User: A tyrosine on one of the target's helices lies at the heart of this site. The target is a polymerase beta nucleotidyltransferase domain-containing protein from Candidatus Melainabacteria bacterium GWF2_37_15, possibly just one domain of it, and the binder is a nanobody.

Target: MTAKAEKIAEELRNSLKEREDFEGLYLYGSQAKGTQHEDSDIDIAGVFIQDVSYDREITLKVYDIDLKHDIVIDFQRVTKEQLIQNPVYFNEIKKGKYYGR

Starting nanobody: QVQLVESGGGLVQAGGSLRLSCAASGRSFRTLGMGWFRQAPGKERDIVAAIFGDESLTYYADSVKGRFTISRDNAKNTVYLQMNSLKPEDTAVYYCNAIVSDPDSGRKYISWGQGTQVTVSS

Folding the sequences together gives this model.
């Protein structure tokens, strides 16, 4: 897990933490396992109480962090219900590091 | 690497209009989002407008809402900024960017244009 990826995850968590529907996020995938390559994507799953697929504020906050750090976050927006209904996907995500609200 | 070229800047009187274009060139690629930014002398580069996905999700800075419209033409790989009711405080170098996905490698990256000057005289 790289210091840059952890910094990015913390900044994104901090930008979302005032939202009532935000519960936390996972940094997962190659960045979490330490198997990243030179141009590996940063995989983050944001956990929300409700479906926020089209929320402009979240999209803009991710975009702002992408531009600040010159990277592209592969950002997934999930609910707890969706994680329970897809245990293979949830198992991959929860191998990552959790950043609570 | 995708190259972005801005055009359409110039000198215009307050109350006037300009249409900026940002054309993407290079090999086949997919844009995941495109944005317009501006930088006035001595100031930081600020977001003006952005468009994501299939044009269903747009963002505008409060200072330009109702006056500026972002749009894109996917067939031409071009994003536009229609600027109406221009004010002297809109004077800046305008930059576009794109979040690009290379379909061959799957690599994602950000590309920036070189900028186009907009000057609004009072």
């Amino acid at each position: 897990m790289t210091a840059k990826a952890e910094k990015i995850a913390e900044e994104l968590r901090n930008s979302l933490k005032e939202r009532e529907d935000f519960e936390g996020l996972y940094l997962y995938g190659s960045q979490a396992k330490g198997t990243q390559h030179e141009d590996s994507d940063i995989d983050i799953a944001g956990v929300f109480i409700q479906d926020v697929s089209y929320d402009r504020e979240i999209t803009l906050k991710v975009y702002d962090i992408d531009l600040k750090h010159d990277i592209v976050i592969d950002f997934q927006r999930v609910t707890k219900e969706q994680l329970i209904q897809n245990p293979v996907y949830f198992n991959e995500i929860k191998k990552g590091k959790y950043y609570g609200r | 690497q995708v190259q972005l070229v801005e055009s359409g800047g110039g000198l215009v009187q307050a109350g006037g209009s300009l249409r900026l274009s940002c054309a993407a060139s290079g090999r086949s690629f997919r844009t995941l989002g495109m944005g317009w930014f501006r930088q006035a002398p001595g100031k930081e580069r600020d977001i003006v407008a952005a468009i994501f996905g299939d044009e269903s999700l747009t963002y505008y800075a409060d200072s330009v809402k109702g006056r500026f419209t972002i749009s894109r033409d996917n067939a031409k790989n071009t994003v536009y900024l229609q600027m109406n009711s221009l004010k002297p405080e809109d004077t800046a170098v305008y930059y576009c960017n794109a979040i690009v996905s290379d379909p061959d490698s799957g690599r994602k990256y950000i590309s920036w244009g070189q900028g186009t000057q907009v000057t609004v005289s009072s």

How do they meet?

Advisor: All structures and outcomes here are computed predictions, not laboratory measurements. Residues are numbered sequentially along each chain, not by an antibody scheme.

That tyrosine is the target's Tyr63. The binder surrounds it with framework residues Phe37 and Ile47, Ala50 and Phe52 of CDR2, and Asn97 and Ile99 of CDR3, with Asn97 supplying a hydrogen bond. CDR2 also covers the target's Arg56, Thr59 and Leu60, while CDR3 reaches Asp66, Leu67, Asp70 and Val72 and forms salt bridges with Asp39 and Asp74.

User: Does the L57R variant retain, exceed or fall short of the starting design's binding?

Advisor: It is predicted to fall far short. The binder's Leu57, in CDR2, rests against the target's Arg56 and Thr59. With arginine there, no reliable complex emerges. A positive charge beside Arg56 is plausibly a poor replacement for a nonpolar contact.

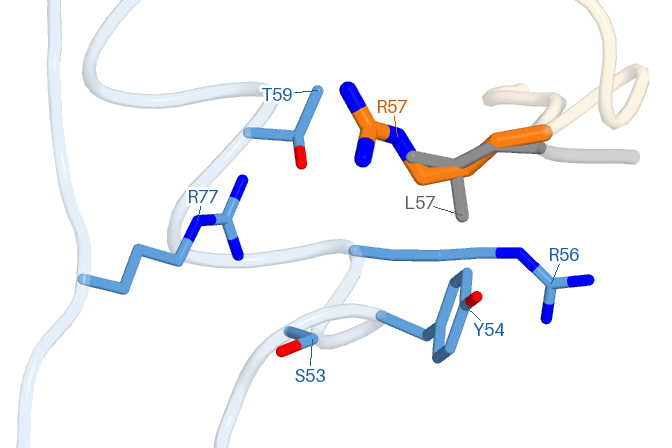
L57R overlaid on the earlier pose near the target's Arg56, Thr59 and Arg77, with the old side chain gray, the new one orange and target residues blue. These views use one predicted model apiece and draw its polar contacts as dashes; the text counts only contacts that most of the models share.

User: After G35D, does the binder bind more or less avidly?

Advisor: Much less avidly, the prediction suggests. The binder's Gly35, in CDR1, only grazes the target's Tyr63, and the aspartate variant has no dependable pose. Aspartate adds both bulk and charge, and either could be the trouble.

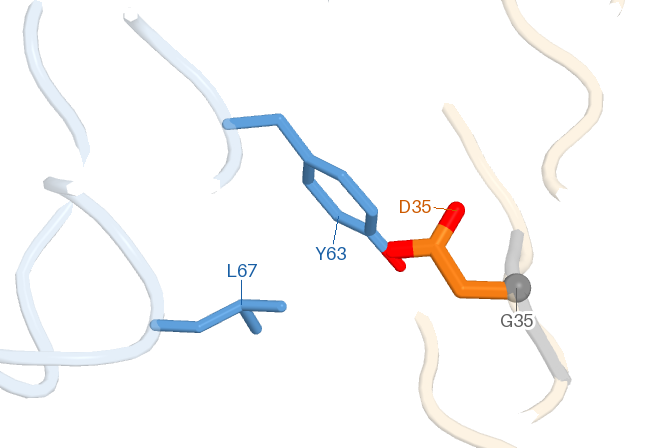
G35D overlaid on the earlier pose, with the target's Tyr63 and Leu67.

User: Would G35L hurt how the binder sticks?

Advisor: Yes, it's predicted to hurt badly. The light contact with the target's Tyr63 again gives way to an uncertain placement. Leucine is uncharged, so charge alone seems not to be the problem here.

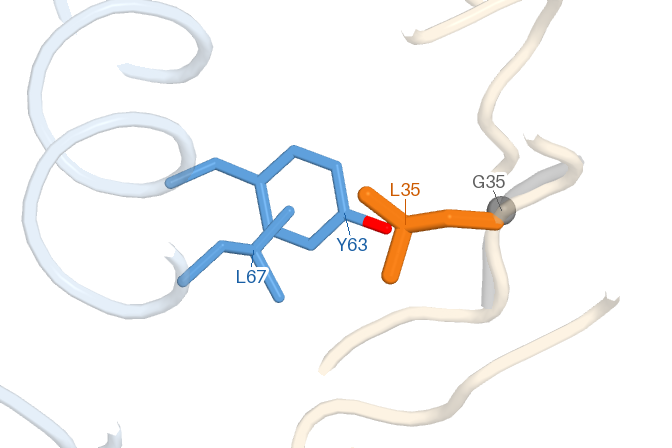
G35L overlaid on the earlier pose, beside the target's Tyr63 and Leu67.

User: With G35R, does the binder become less sticky?

Advisor: Yes, far less sticky by the prediction, with no settled pose. Acidic, nonpolar and basic replacements all lose, so I infer that the binder needs glycine's smallness next to the target's Tyr63, or perhaps its backbone freedom.

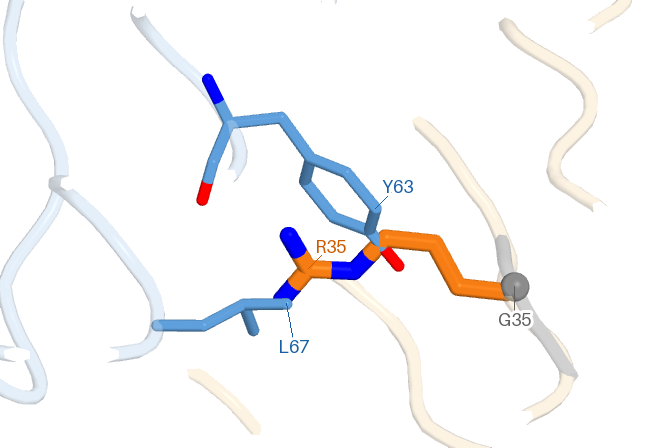
G35R overlaid on the earlier pose, near the target's Tyr63 and Leu67.

User: Is binding stronger or weaker with I110V?

Advisor: Much weaker, as modelled. The binder's Ile110, in CDR3, lies against the target's Asp66, Leu67 and Asp70. Valine is just one carbon smaller, yet the complex can no longer be placed with confidence. Isoleucine's extra reach may be needed to fill this spot.

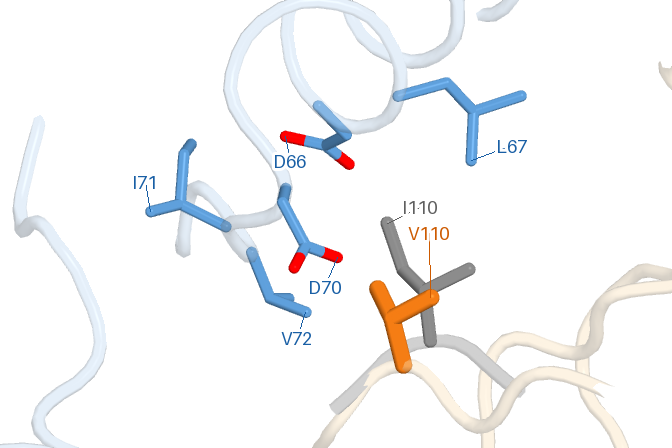
I110V with the target's Asp66, Leu67, Asp70, Ile71 and Val72.

User: Verdict on F52L?

Advisor: Detrimental, in the prediction. The binder's Phe52, in CDR2, presses against the target's Thr59 and Tyr63, while the leucine variant's pose is uncertain. Leucine stays nonpolar but probably cannot cover the helix as a flat ring does.

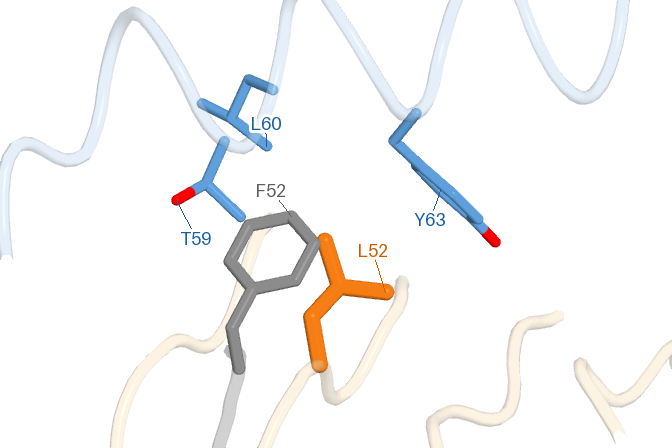
F52L with the target's Thr59, Leu60 and Tyr63.

User: Does F52H match, beat or trail the best design so far?

Advisor: It is expected to trail by a wide margin, and no trustworthy pose replaces the contacts with the target's Thr59 and Tyr63. Histidine has a ring, but a smaller, more polar one. Together with leucine, this suggests the position needs both size and nonpolar character.

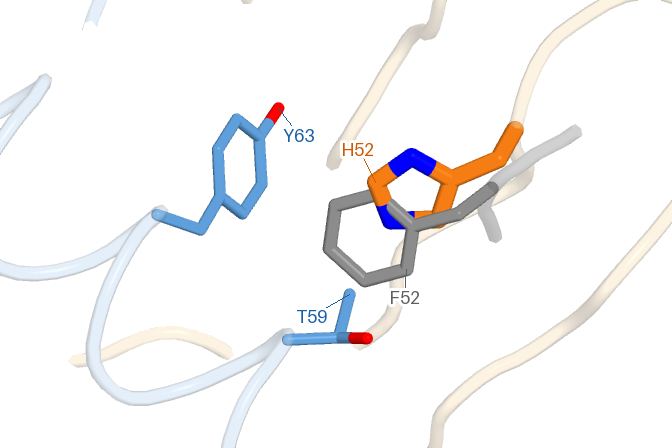
F52H beside the target's Thr59 and Tyr63.

User: Does Y109S make binding more or less avid?

Advisor: Far less avid, going by the prediction. The binder's Tyr109, in CDR3, merely brushes the target's Val72, yet the serine variant finds no clear pose. So slight a contact doesn't explain the loss.

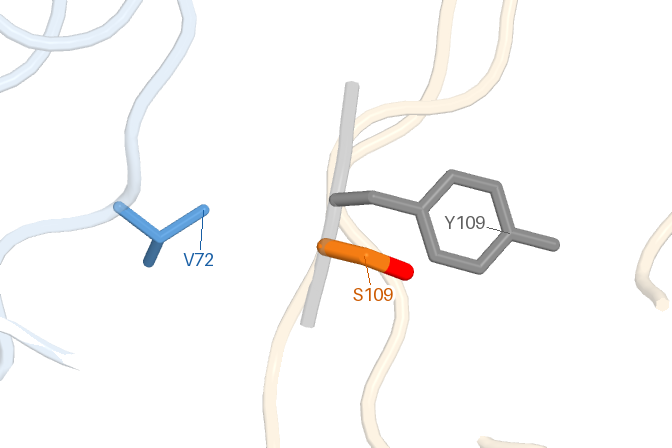
Y109S with the target's Val72.

User: Would Y109I hurt binding?

Advisor: Yes, it's expected to hurt greatly, again leaving the pose unresolved. Nonpolar bulk does not stand in for the tyrosine. Since it hardly meets the target's Val72, its ring may instead support the shape of CDR3, whose neighbouring Lys108 and Ile110 do grip the target.

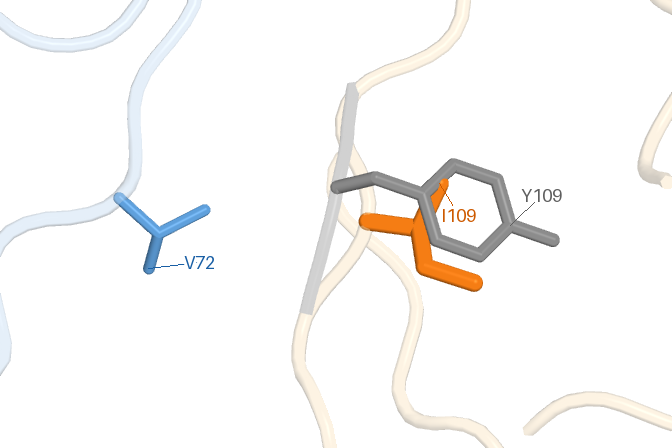
Y109I near the target's Val72.

User: Is the I99S variant less sticky?

Advisor: Yes, it's modelled as much less sticky. The binder's Ile99, in CDR3, nestles against the target's Tyr63 and Val72. With serine, no convincing complex is found, presumably because a small polar side chain leaves those nonpolar surfaces uncovered.

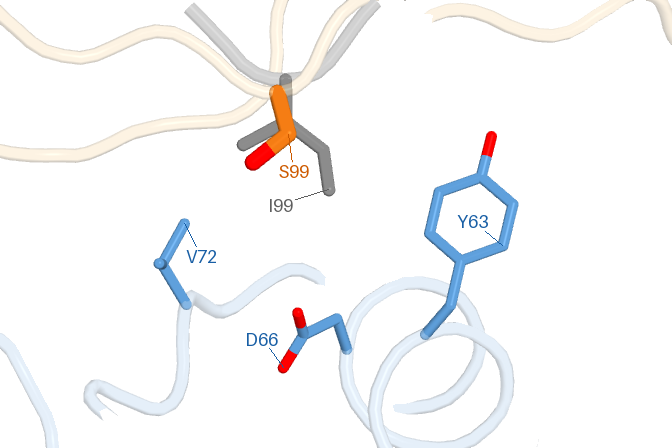
I99S with the target's Tyr63, Asp66 and Val72.

User: Stronger or weaker with L57F?

Advisor: Stronger, as predicted, so this becomes the best design so far. The binder's Phe57 keeps leucine's contacts with the target's Arg56 and Thr59 and also reaches Leu60. A broad, uncharged ring seems to suit this stretch of helix, which fits the loss with arginine.

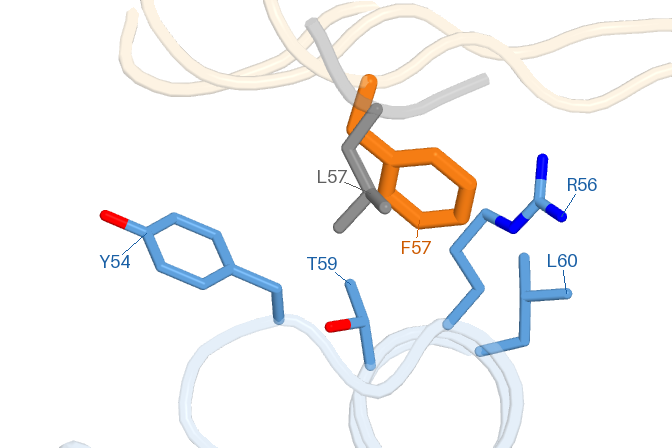
L57F with the target's Tyr54, Arg56, Thr59 and Leu60.

User: What's the verdict on adding G53I?

Advisor: Beneficial in the prediction, and it is carried forward with L57F. Neither glycine nor isoleucine at this CDR2 position makes steady contact with the target. However, the binder's nearby Glu55 now lies against the target's Thr59 and hydrogen-bonds to it. Isoleucine may restrict the loop to a shape that brings Glu55 into reach.

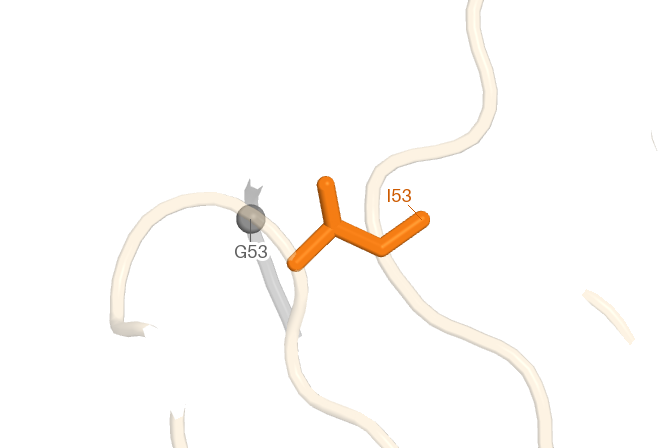
G53I, with no target residue close enough to be drawn.

User: Does D54L retain, exceed or fall short of the binding of L57F+G53I?

Advisor: It falls short, as computed, and Asp54 stays. This CDR2 position has no lasting contact with the target as either aspartate or leucine, so the contacts offer no explanation. Aspartate often stabilizes turns and may do so here.

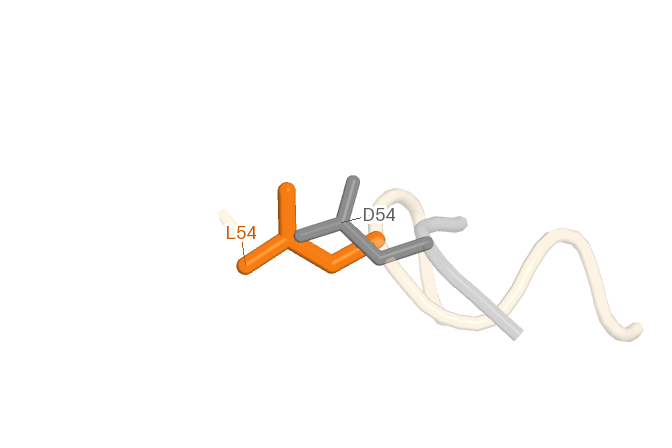
D54L, with no target residue near enough to appear.

User: With A50F added to L57F+G53I, is binding more or less avid?

Advisor: More avid, the prediction indicates, making L57F+G53I+A50F the best design so far. Like alanine, the binder's Phe50 touches the target's Tyr63, but it offers a much larger, aromatic surface. Elsewhere, the binder's Ile47 loses contact with Tyr63, and its Ile110 with Asp70. The ring probably covers Tyr63 well enough to outweigh both losses.

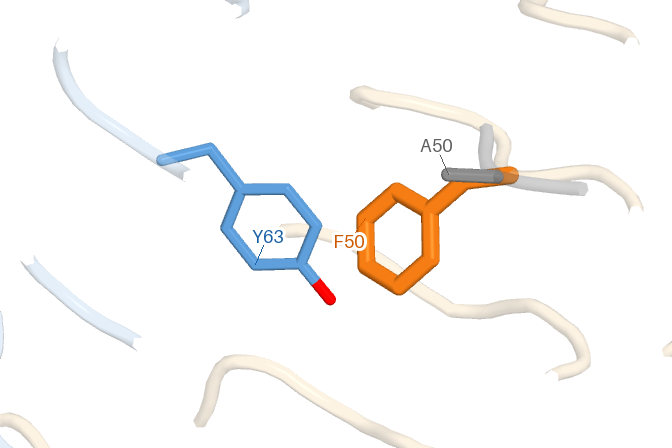
A50F with the target's Tyr63.

User: Would I99G hurt that design?

Advisor: Yes, it's predicted to hurt severely. Glycine removes the binder side chain that meets the target's Tyr63 and Val72, and the pose becomes unreliable. As with serine, the likely cause is lost nonpolar filling, which the added phenylalanines do not make up for.

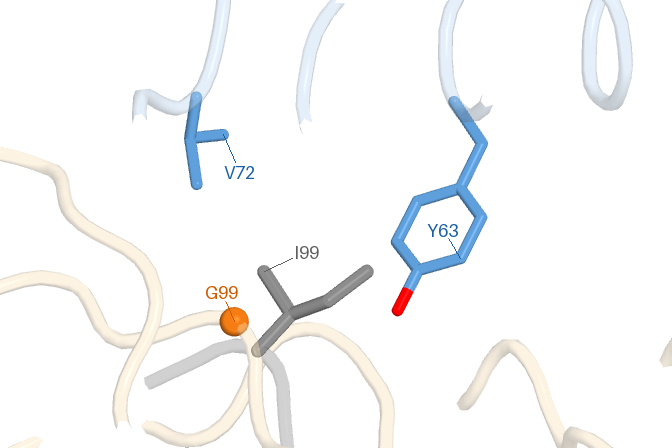
I99G with the target's Tyr63 and Val72.

User: Does I110V make the L57F+G53I+A50F design less sticky?

Advisor: Yes, far less sticky in the prediction. Here the binder's Ile110 sits against the target's Asp66, Leu67 and Val72. Valine loses Asp66 and only skims Leu67, Asp70, Ile71 and Val72. The binder's Arg107 regains a salt bridge with the target's Asp39, but that does not compensate. In both backgrounds, valine seems too short.

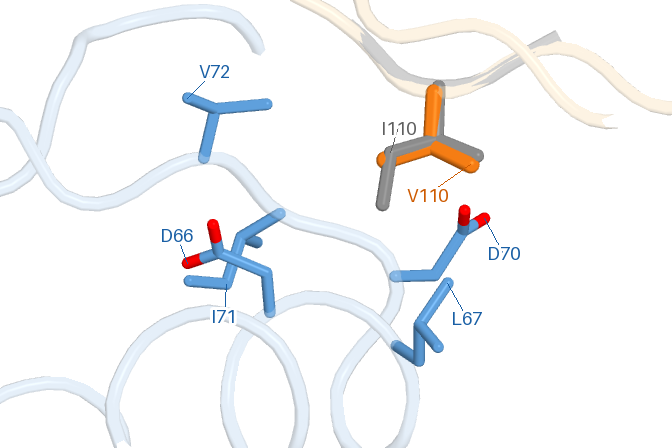
I110V in the L57F+G53I+A50F design, with the target's Asp66, Leu67, Asp70, Ile71 and Val72.

User: Which design is best overall?

Advisor: L57F+G53I+A50F, with all three substitutions in CDR2. It is predicted to bind far better than the start, though its modelled interface is only moderately certain.

Final nanobody: QVQLVESGGGLVQAGGSLRLSCAASGRSFRTLGMGWFRQAPGKERDIVAFIFIDESFTYYADSVKGRFTISRDNAKNTVYLQMNSLKPEDTAVYYCNAIVSDPDSGRKYISWGQGTQVTVSS

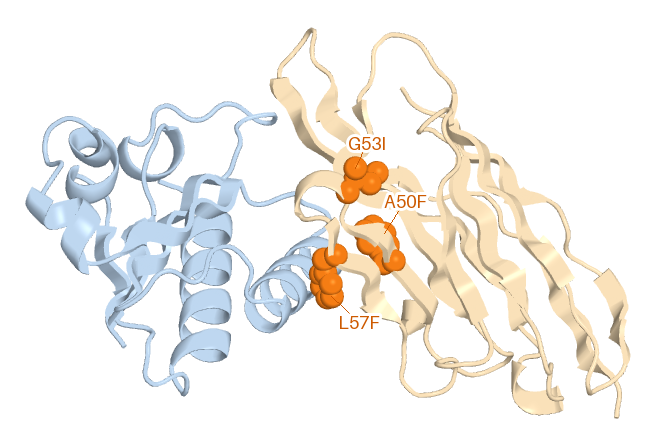
The whole final complex, with the target pale blue, the binder pale orange and the side chains that differ from the start as orange spheres.

User: What does this target want from a binder?

Advisor: The predictions favor close nonpolar cover of the helical surface around the target's Tyr63. In the best design, the binder's Phe37, Phe50, Phe52 and Ile99 enclose that ring, and Asn97 hydrogen-bonds to it. Phenylalanine is the preferred residue among those tried at binder positions 50, 52 and 57, the latter two covering the target's Thr59 and Leu60. Toward the target's Leu67 and Val72, full-length isoleucines are favored at binder positions 99 and 110.

Polar pairs border this core: the binder's Glu55 with the target's Thr59 and Arg77, and its Lys108 with Asp74, although no substitution tests them directly. Binder residues with little or no contact matter too, with Gly35, Ile53, Asp54 and Tyr109 each favored over the alternatives tried.

The predictions argue against adding a side chain at binder position 35, placing arginine at 57 beside the target's Arg56, replacing Asp54 or Tyr109 just because they hardly meet the target, and making Phe52, Ile99 or Ile110 smaller or more polar.